# Fitting a nanobody to an acyl-CoA thioester hydrolase

How does a binder cover a greasy patch that has a charge in it? This site on an acyl-CoA thioester hydrolase from Moraxellaceae has valine-rich strands and loops that present a leucine and a proline. Among the valines sits an arginine, whose charged tip is costly to take out of water.

The target sequence: MRLMWTVQPAYIHQVIVNSTHQDEFGHTNNVAYLQWLEQAAWGHSNALGLDIAAYYRLGCGCVVRKHELNYRLPTYAGDELQIGTWISANDGKLSTTRDYQIIRVADGKTVLTGQTQFVTVDMKTGKPKRMPDEFISAYQVLSA

The starting nanobody: EVQLVESGGGLVQAGGSLRLSCVASGITSLSDFMAWYRQPPGNERDWVATIIGSNILYADSVKGRFTVSRDNAKNTLYLQMNSLEPEDTATYYCWDFDRDIWGQGTLVTVSS

This is the structural model for those sequences.
Amino acid sequence: MRLMWTVQPAYIHQVIVNSTHQDEFGHTNNVAYLQWLEQAAWGHSNALGLDIAAYYRLGCGCVVRKHELNYRLPTYAGDELQIGTWISANDGKLSTTRDYQIIRVADGKTVLTGQTQFVTVDMKTGKPKRMPDEFISAYQVLSA
Amino acid sequence: EVQLVESGGGLVQAGGSLRLSCVASGITSLSDFMAWYRQPPGNERDWVATIIGSNILYADSVKGRFTVSRDNAKNTLYLQMNSLEPEDTATYYCWDFDRDIWGQGTLVTVSS
Repeated sequence: MRLMWTVQPAYIHQVIVNSTHQDEFGHTNNVAYLQWLEQAAWGHSNALGLDIAAYYRLGCGCVVRKHELNYRLPTYAGDELQIGTWISANDGKLSTTRDYQIIRVADGKTVLTGQTQFVTVDMKTGKPKRMPDEFISAYQVLSA
Repeated sequence: EVQLVESGGGLVQAGGSLRLSCVASGITSLSDFMAWYRQPPGNERDWVATIIGSNILYADSVKGRFTVSRDNAKNTLYLQMNSLEPEDTATYYCWDFDRDIWGQGTLVTVSS
């Protein structure tokens, strides 16, 4: 079965939902999705060579400005999910936007779409800081 | 047209307090990425504080003394300045990241 991505993702993270992710209603709790998105984001950054050591070397960090998550369908223990992620905007200055789509493998349906806006800051002080050329070149925008 | 107007500056004794206002006009909602900067007389503009979404970040020189807040109903960003010191003397500016605009500034003078 071909999975229907809105944008061909730059990185795909795979998860099997387990019982520790369930809430008292038997559905995957909302915090679990955010954790998986964070894992996908780091997976992508690591694959680009921008791991935590690179962030320390460059003296730059990212602060979340906004998360936007649309929960389309519930998921349950045993579901296999693919979390696709890509950069949807990068101003080359302070702001980067990352998009997500989670697809359930069994039926190919989108269970979540999401977006996170990041701001580059000085890692020591927290002051807004112009992103280094390494971020500009690595975090390239993909569009549909 | 979108404009930022700072107010609330003035002369104050060391140890005193002031609250600065930055009123945004020509918009329906205040940006969630704004900052306060200050320019001491004869010096470069210095970063004071930033609000980015739910995160509020302060320069070390003002932590514990200055507080940023906002009133979305009034499209106003505030800077509450307590325990003022002579080195806080500066023209204070607010900045809107999305629109890349600055206010005209409000002068704060702290006398010893």

Residues are numbered sequentially along each chain, without an antibody numbering scheme. All structures and outcomes here come from a prediction model, not from measurement.

At the start, the binder's D32 and D98 form salt bridges with the target's R65, while its F33 and I52 lie against target R65 and V119. Binder N55 meets the strand at target V63 and V64, and binder F97 covers target L94 and S95. The binder's W47, T50 and L57 rest along the target loop from G126 to P128. Each trial alters the best design so far, called the template, and is compared with it.

## S54E

What does glutamate do in place of serine at CDR2 position 54? Predicted binding is stronger, and S54E joins the template. Neither side chain keeps a steady contact with the target, so the contacts do not explain the gain.

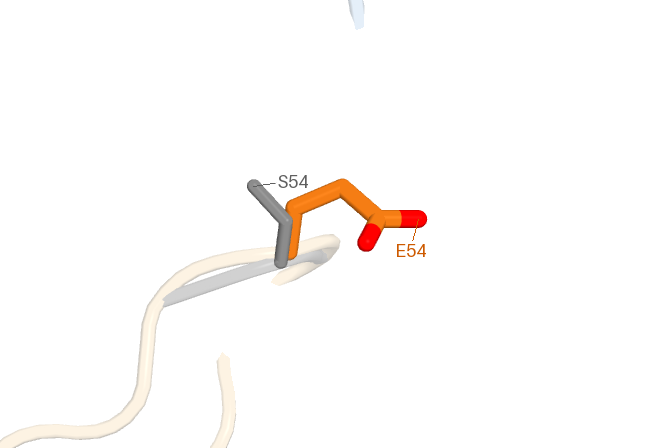
S54E, with the old side chain gray and the new one orange; target residues, blue in close-ups, are too distant to appear here. In every panel, a dashed line is a polar contact in that particular model; the discussion ignores those that don't recur across predictions.

## D98Y

Can tyrosine stand in for the aspartate at CDR3 position 98? Predicted binding is far weaker. D98 pairs with target R65, and the variant cannot be placed reliably on the target. Tyrosine removes the negative charge and adds bulk, and either could matter.

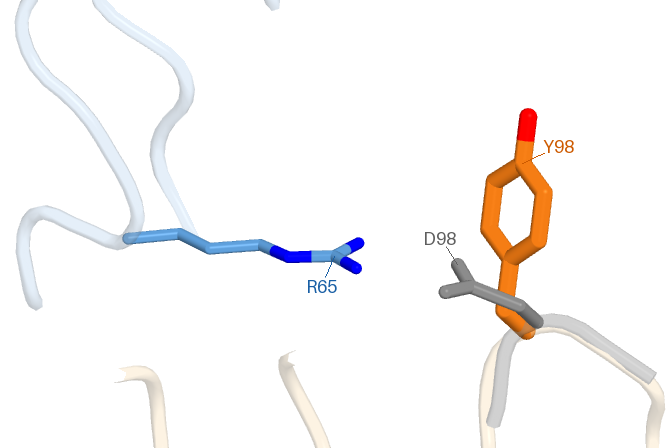
D98Y beside target R65, laid onto the template's pose.

## F33R and F97Y

What follows when CDR1's F33 becomes arginine and CDR3's F97 becomes tyrosine? The pair makes predicted binding much weaker, leaving no dependable complex. In the template, F33 touches target R65, L94 and V119, and F97 covers target L94 and S95. An arginine beside R65 could repel it, but this trial cannot divide the blame.

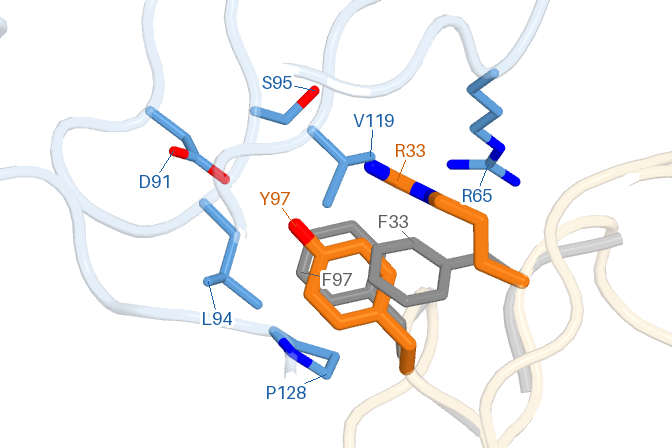
F33R and F97Y on the template's pose, near target R65, L94, S95 and V119.

## T50Q

How does glutamine fare at CDR2 position 50? Modelled binding is far weaker. The compact threonine sits against the ring of target P128, whereas the variant's placement is uncertain. A longer, more polar side chain may not fit that space.

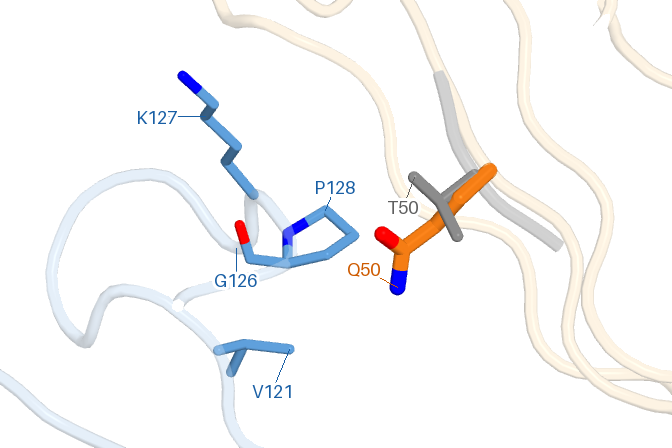
T50Q on the template's pose, with target V121, G126, K127 and P128.

## G53K and D100E

What about lysine at CDR2 position 53, with glutamate at CDR3 position 100? Predicted binding weakens sharply, and no clear docking emerges. In the template, G53 only grazes target R65, as D100 does target K93. Lysine might crowd or repel the arginine, although its effect is not isolated.

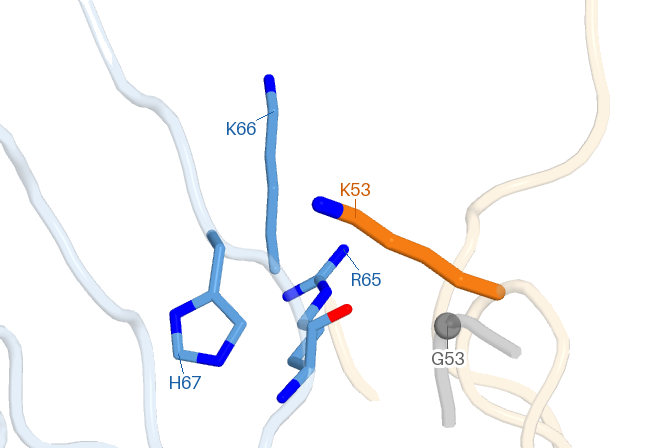
G53K on the template's pose, near target R65, K66 and H67.

## N55R

Does arginine suit CDR2 position 55? Predicted binding is much weaker. N55 leans on target V63 and hydrogen-bonds to the backbone of V64, while the variant has no trustworthy pose. Backbone atoms in a strand have little freedom to move, so the bond may depend on asparagine's short reach.

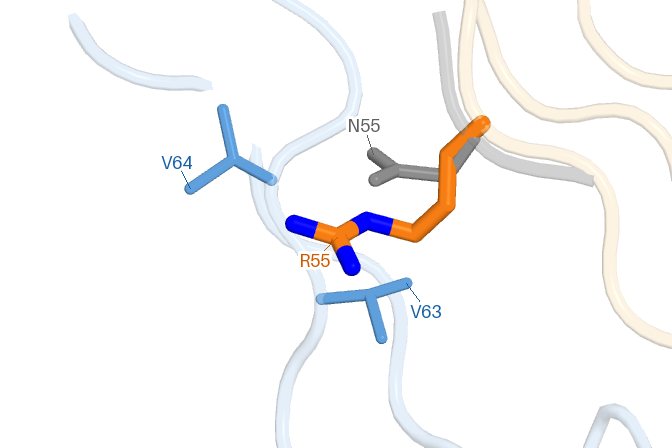
N55R with target V63 and V64.

## D98T

What if CDR3's D98 becomes a small threonine? The result is far weaker predicted binding, with no settled placement. Threonine cannot reproduce the salt bridge to target R65. Since a small replacement fails as the large tyrosine does, lost charge is a likelier cause than crowding.

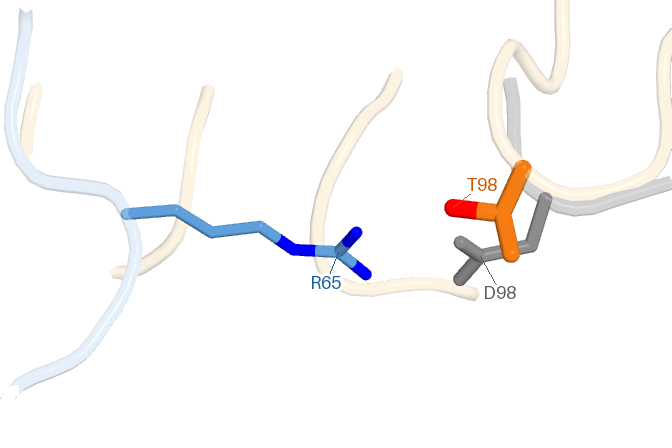
D98T and target R65, shown on the template's pose.

## L57D

How does the design respond to aspartate at CDR2 position 57? Computed binding is far weaker, and the complex becomes uncertain. L57 rests on target G126, which has no side chain to pair with a charge. An aspartate there would probably shed water without compensation.

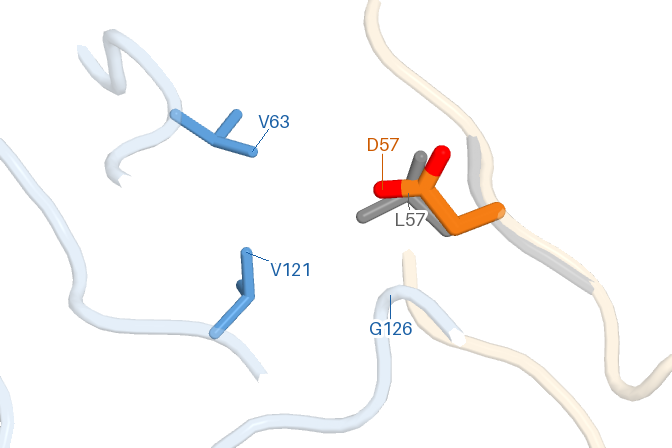
L57D on the template's pose, among target V63, V121 and G126.

## D32N and G53P

What comes of asparagine at CDR1 position 32 and proline at CDR2 position 53? Predicted binding is much weaker, without a reliable pose. D32N removes the charge behind a salt bridge to target R65, and proline restricts the backbone where glycine brushes that same arginine. Either substitution could be responsible.

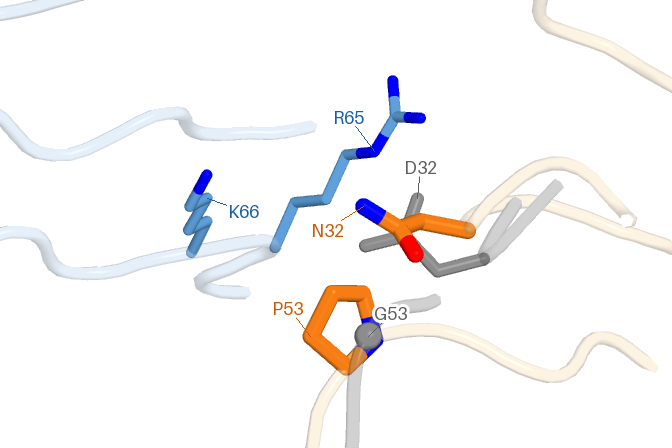
D32N and G53P on the template's pose, beside target R65 and K66.

## F97L and D100A

Can CDR3 use smaller side chains at positions 97 and 100? Together they give far weaker predicted binding and no well-defined complex. Leucine offers less surface than the ring that covers target L94 and S95, while alanine removes an acid at the fringe of target K93. Their effects cannot be separated here.

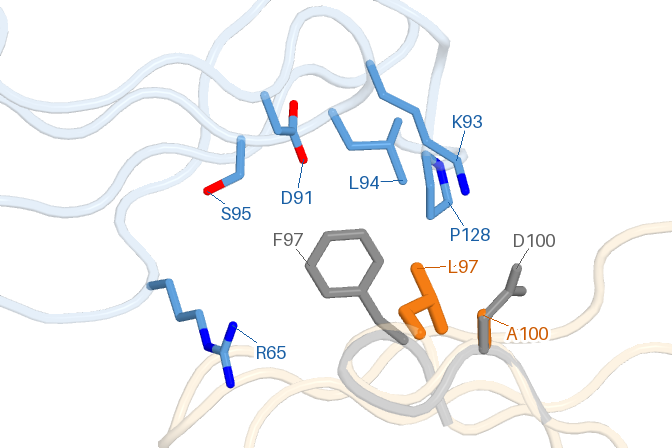
F97L and D100A on the template's pose, near target K93, L94, S95 and P128.

## N55K

How does lysine compare with asparagine at CDR2 position 55? Predicted binding is weaker, though the loss is smaller than with arginine. K55 only skims target V63 and V64, and the backbone hydrogen bond is gone. This fits the idea that a short amide matches this strand better than a long cation.

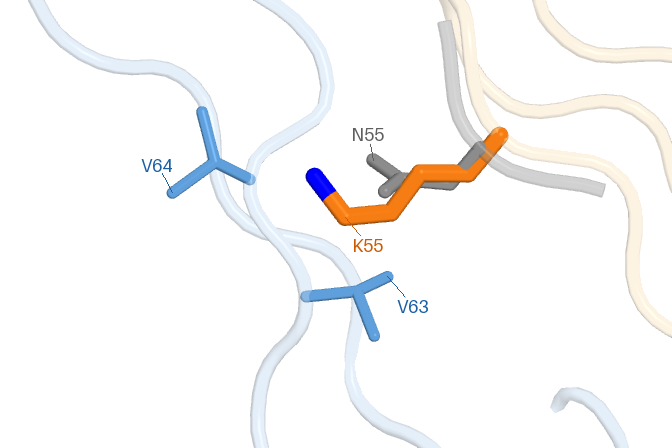
N55K next to target V63 and V64.

## L30I and L57F

What happens when CDR1's L30 becomes isoleucine and CDR2's L57 becomes phenylalanine? Predicted binding is stronger, and both substitutions join S54E in the template. Position 30 has no lasting target contact before or after. F57 keeps leucine's contact with target G126 and also reaches V63. A ring spanning loop and strand is a plausible source of the gain, but L30I may contribute.

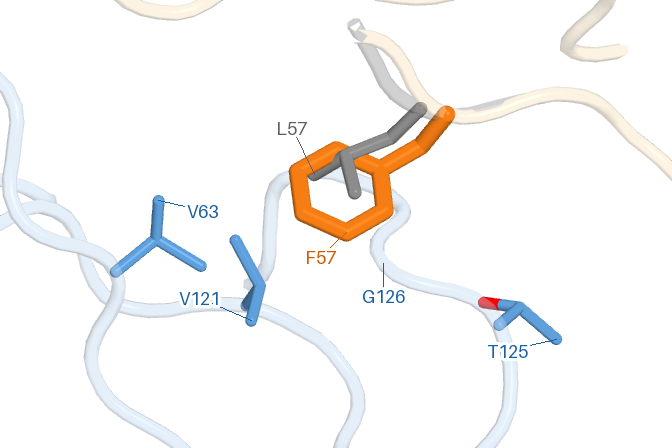
L57F with target V63, V121, T125 and G126.

## N55R alongside F57

Does arginine at position 55 behave differently in the updated template? Predicted binding is again far weaker. R55 still touches target V63 but lacks the hydrogen bond to the V64 backbone. Binder F33 also loses contact with target L94, and binder I52 with target V63, suggesting that the long side chain disturbs the wider fit.

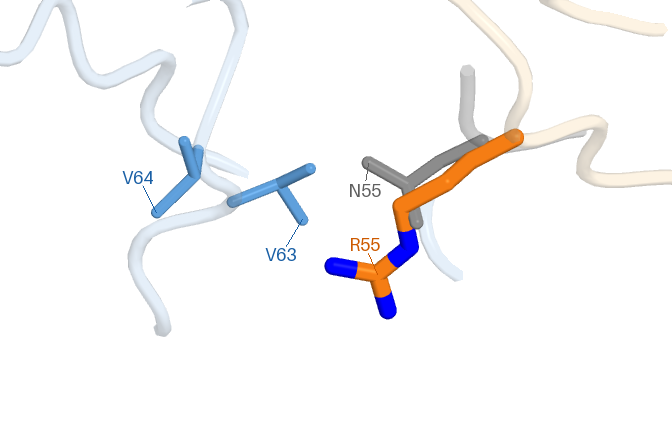
N55R beside target V63 and V64.

## D32E and F97Y

What does a longer acid at CDR1 position 32 do, combined with tyrosine at CDR3 position 97? Modelled binding is much weaker. Y97 keeps the contacts with target L94 and S95 and adds hydrogen bonds to target D91 and the L94 backbone. E32, however, loses the salt bridge and hardly meets target R65. That loss may outweigh the new bonds, but both variants carrying F97Y fare badly, so tyrosine may have its own cost.

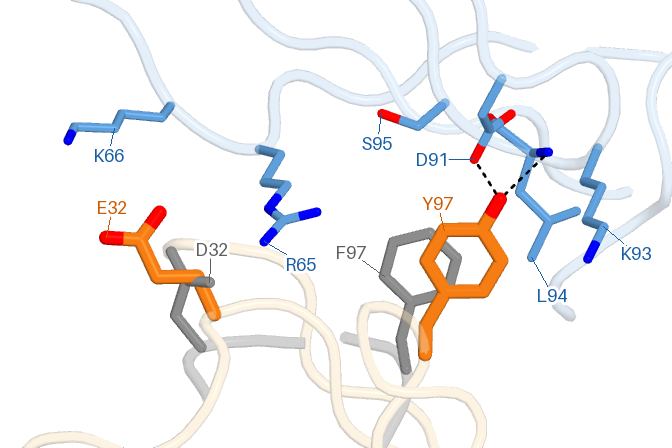
D32E and F97Y among target R65, D91, L94 and S95.

## D98N

Can asparagine, nearly the same shape as aspartate, serve at CDR3 position 98? Predicted binding is far weaker, and the variant has no convincing placement. The amide can form hydrogen bonds but cannot make D98's salt bridge with target R65. Together with tyrosine and threonine, it points to charge as the important property.

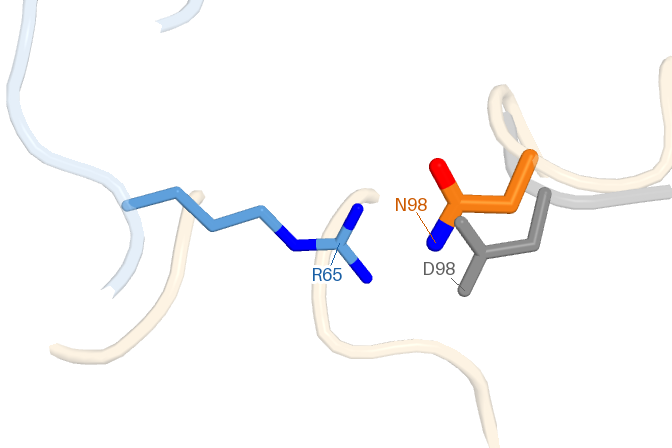
D98N on the template's pose, with target R65.

## W95Y

What changes when tyrosine replaces tryptophan at CDR3 position 95? Predicted binding is stronger, and W95Y enters the template. W95 lightly touches target L94, while Y95 has no steady target contact. Binder F97 trades target S95 for P128, which binder W47 no longer touches. The smaller ring may let its neighbours settle differently, making the benefit indirect.

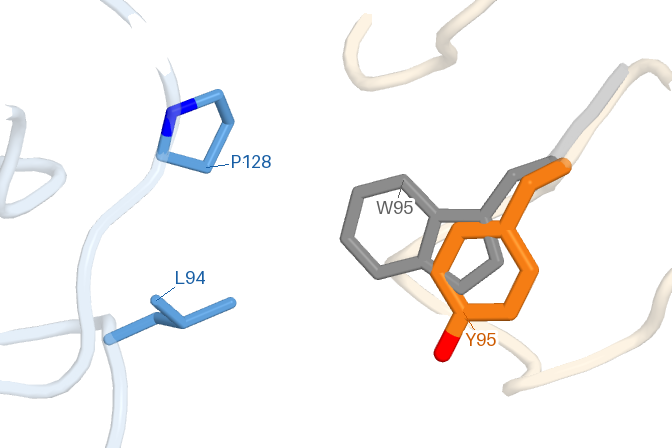
W95Y with target L94 and P128.

## The resulting design

The best design carries L30I, S54E, L57F and W95Y. Its predicted binding is far stronger than the starting nanobody's, and its interface is modelled with confidence.

Its sequence: EVQLVESGGGLVQAGGSLRLSCVASGITSISDFMAWYRQPPGNERDWVATIIGENIFYADSVKGRFTVSRDNAKNTLYLQMNSLEPEDTATYYCYDFDRDIWGQGTLVTVSS

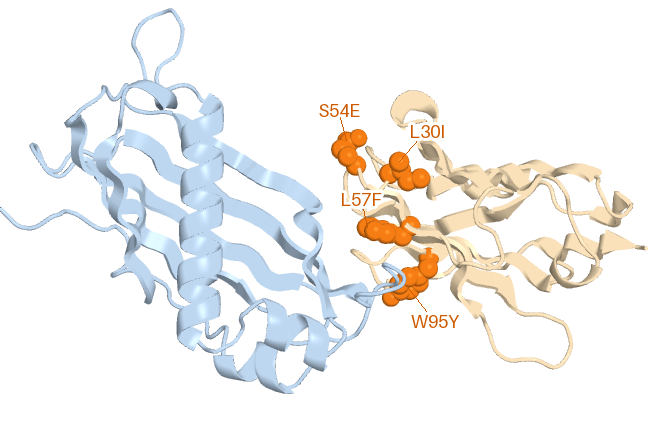
The final complex, with the target pale blue, the binder pale orange and the changed side chains as orange spheres.

## What this target wants

The predictions favor a binder that meets target R65 with both charge and nonpolar surface. Aspartates at binder positions 32 and 98 supply the salt bridges, with the clearest evidence at 98, where every neutral replacement tried is costly. Binder F33 and I52 flank the arginine and cover target V119, reaching L94 and V63 respectively.

Around that centre, the favored binder has asparagine at 55 for the target's V64 backbone and compact threonine at 50 against target P128. Phenylalanine at 57 spans target V63 and G126, and phenylalanine at 97 spans target L94 and P128. Framework W47, never varied, lines the target loop from T125 to K127. Binder E54 and Y95 are also favored despite lacking steady target contacts.

The predictions argue against long cations at binder position 55, aspartate at 57 and glutamine at 50. Changes at 32, 33, 53, 97 and 100 fare poorly too, though they appear only in pairs. Extra hydrogen bonds are no guarantee of stronger predicted binding, so the safer course is to preserve the acids around target R65 and extend nonpolar contact nearby.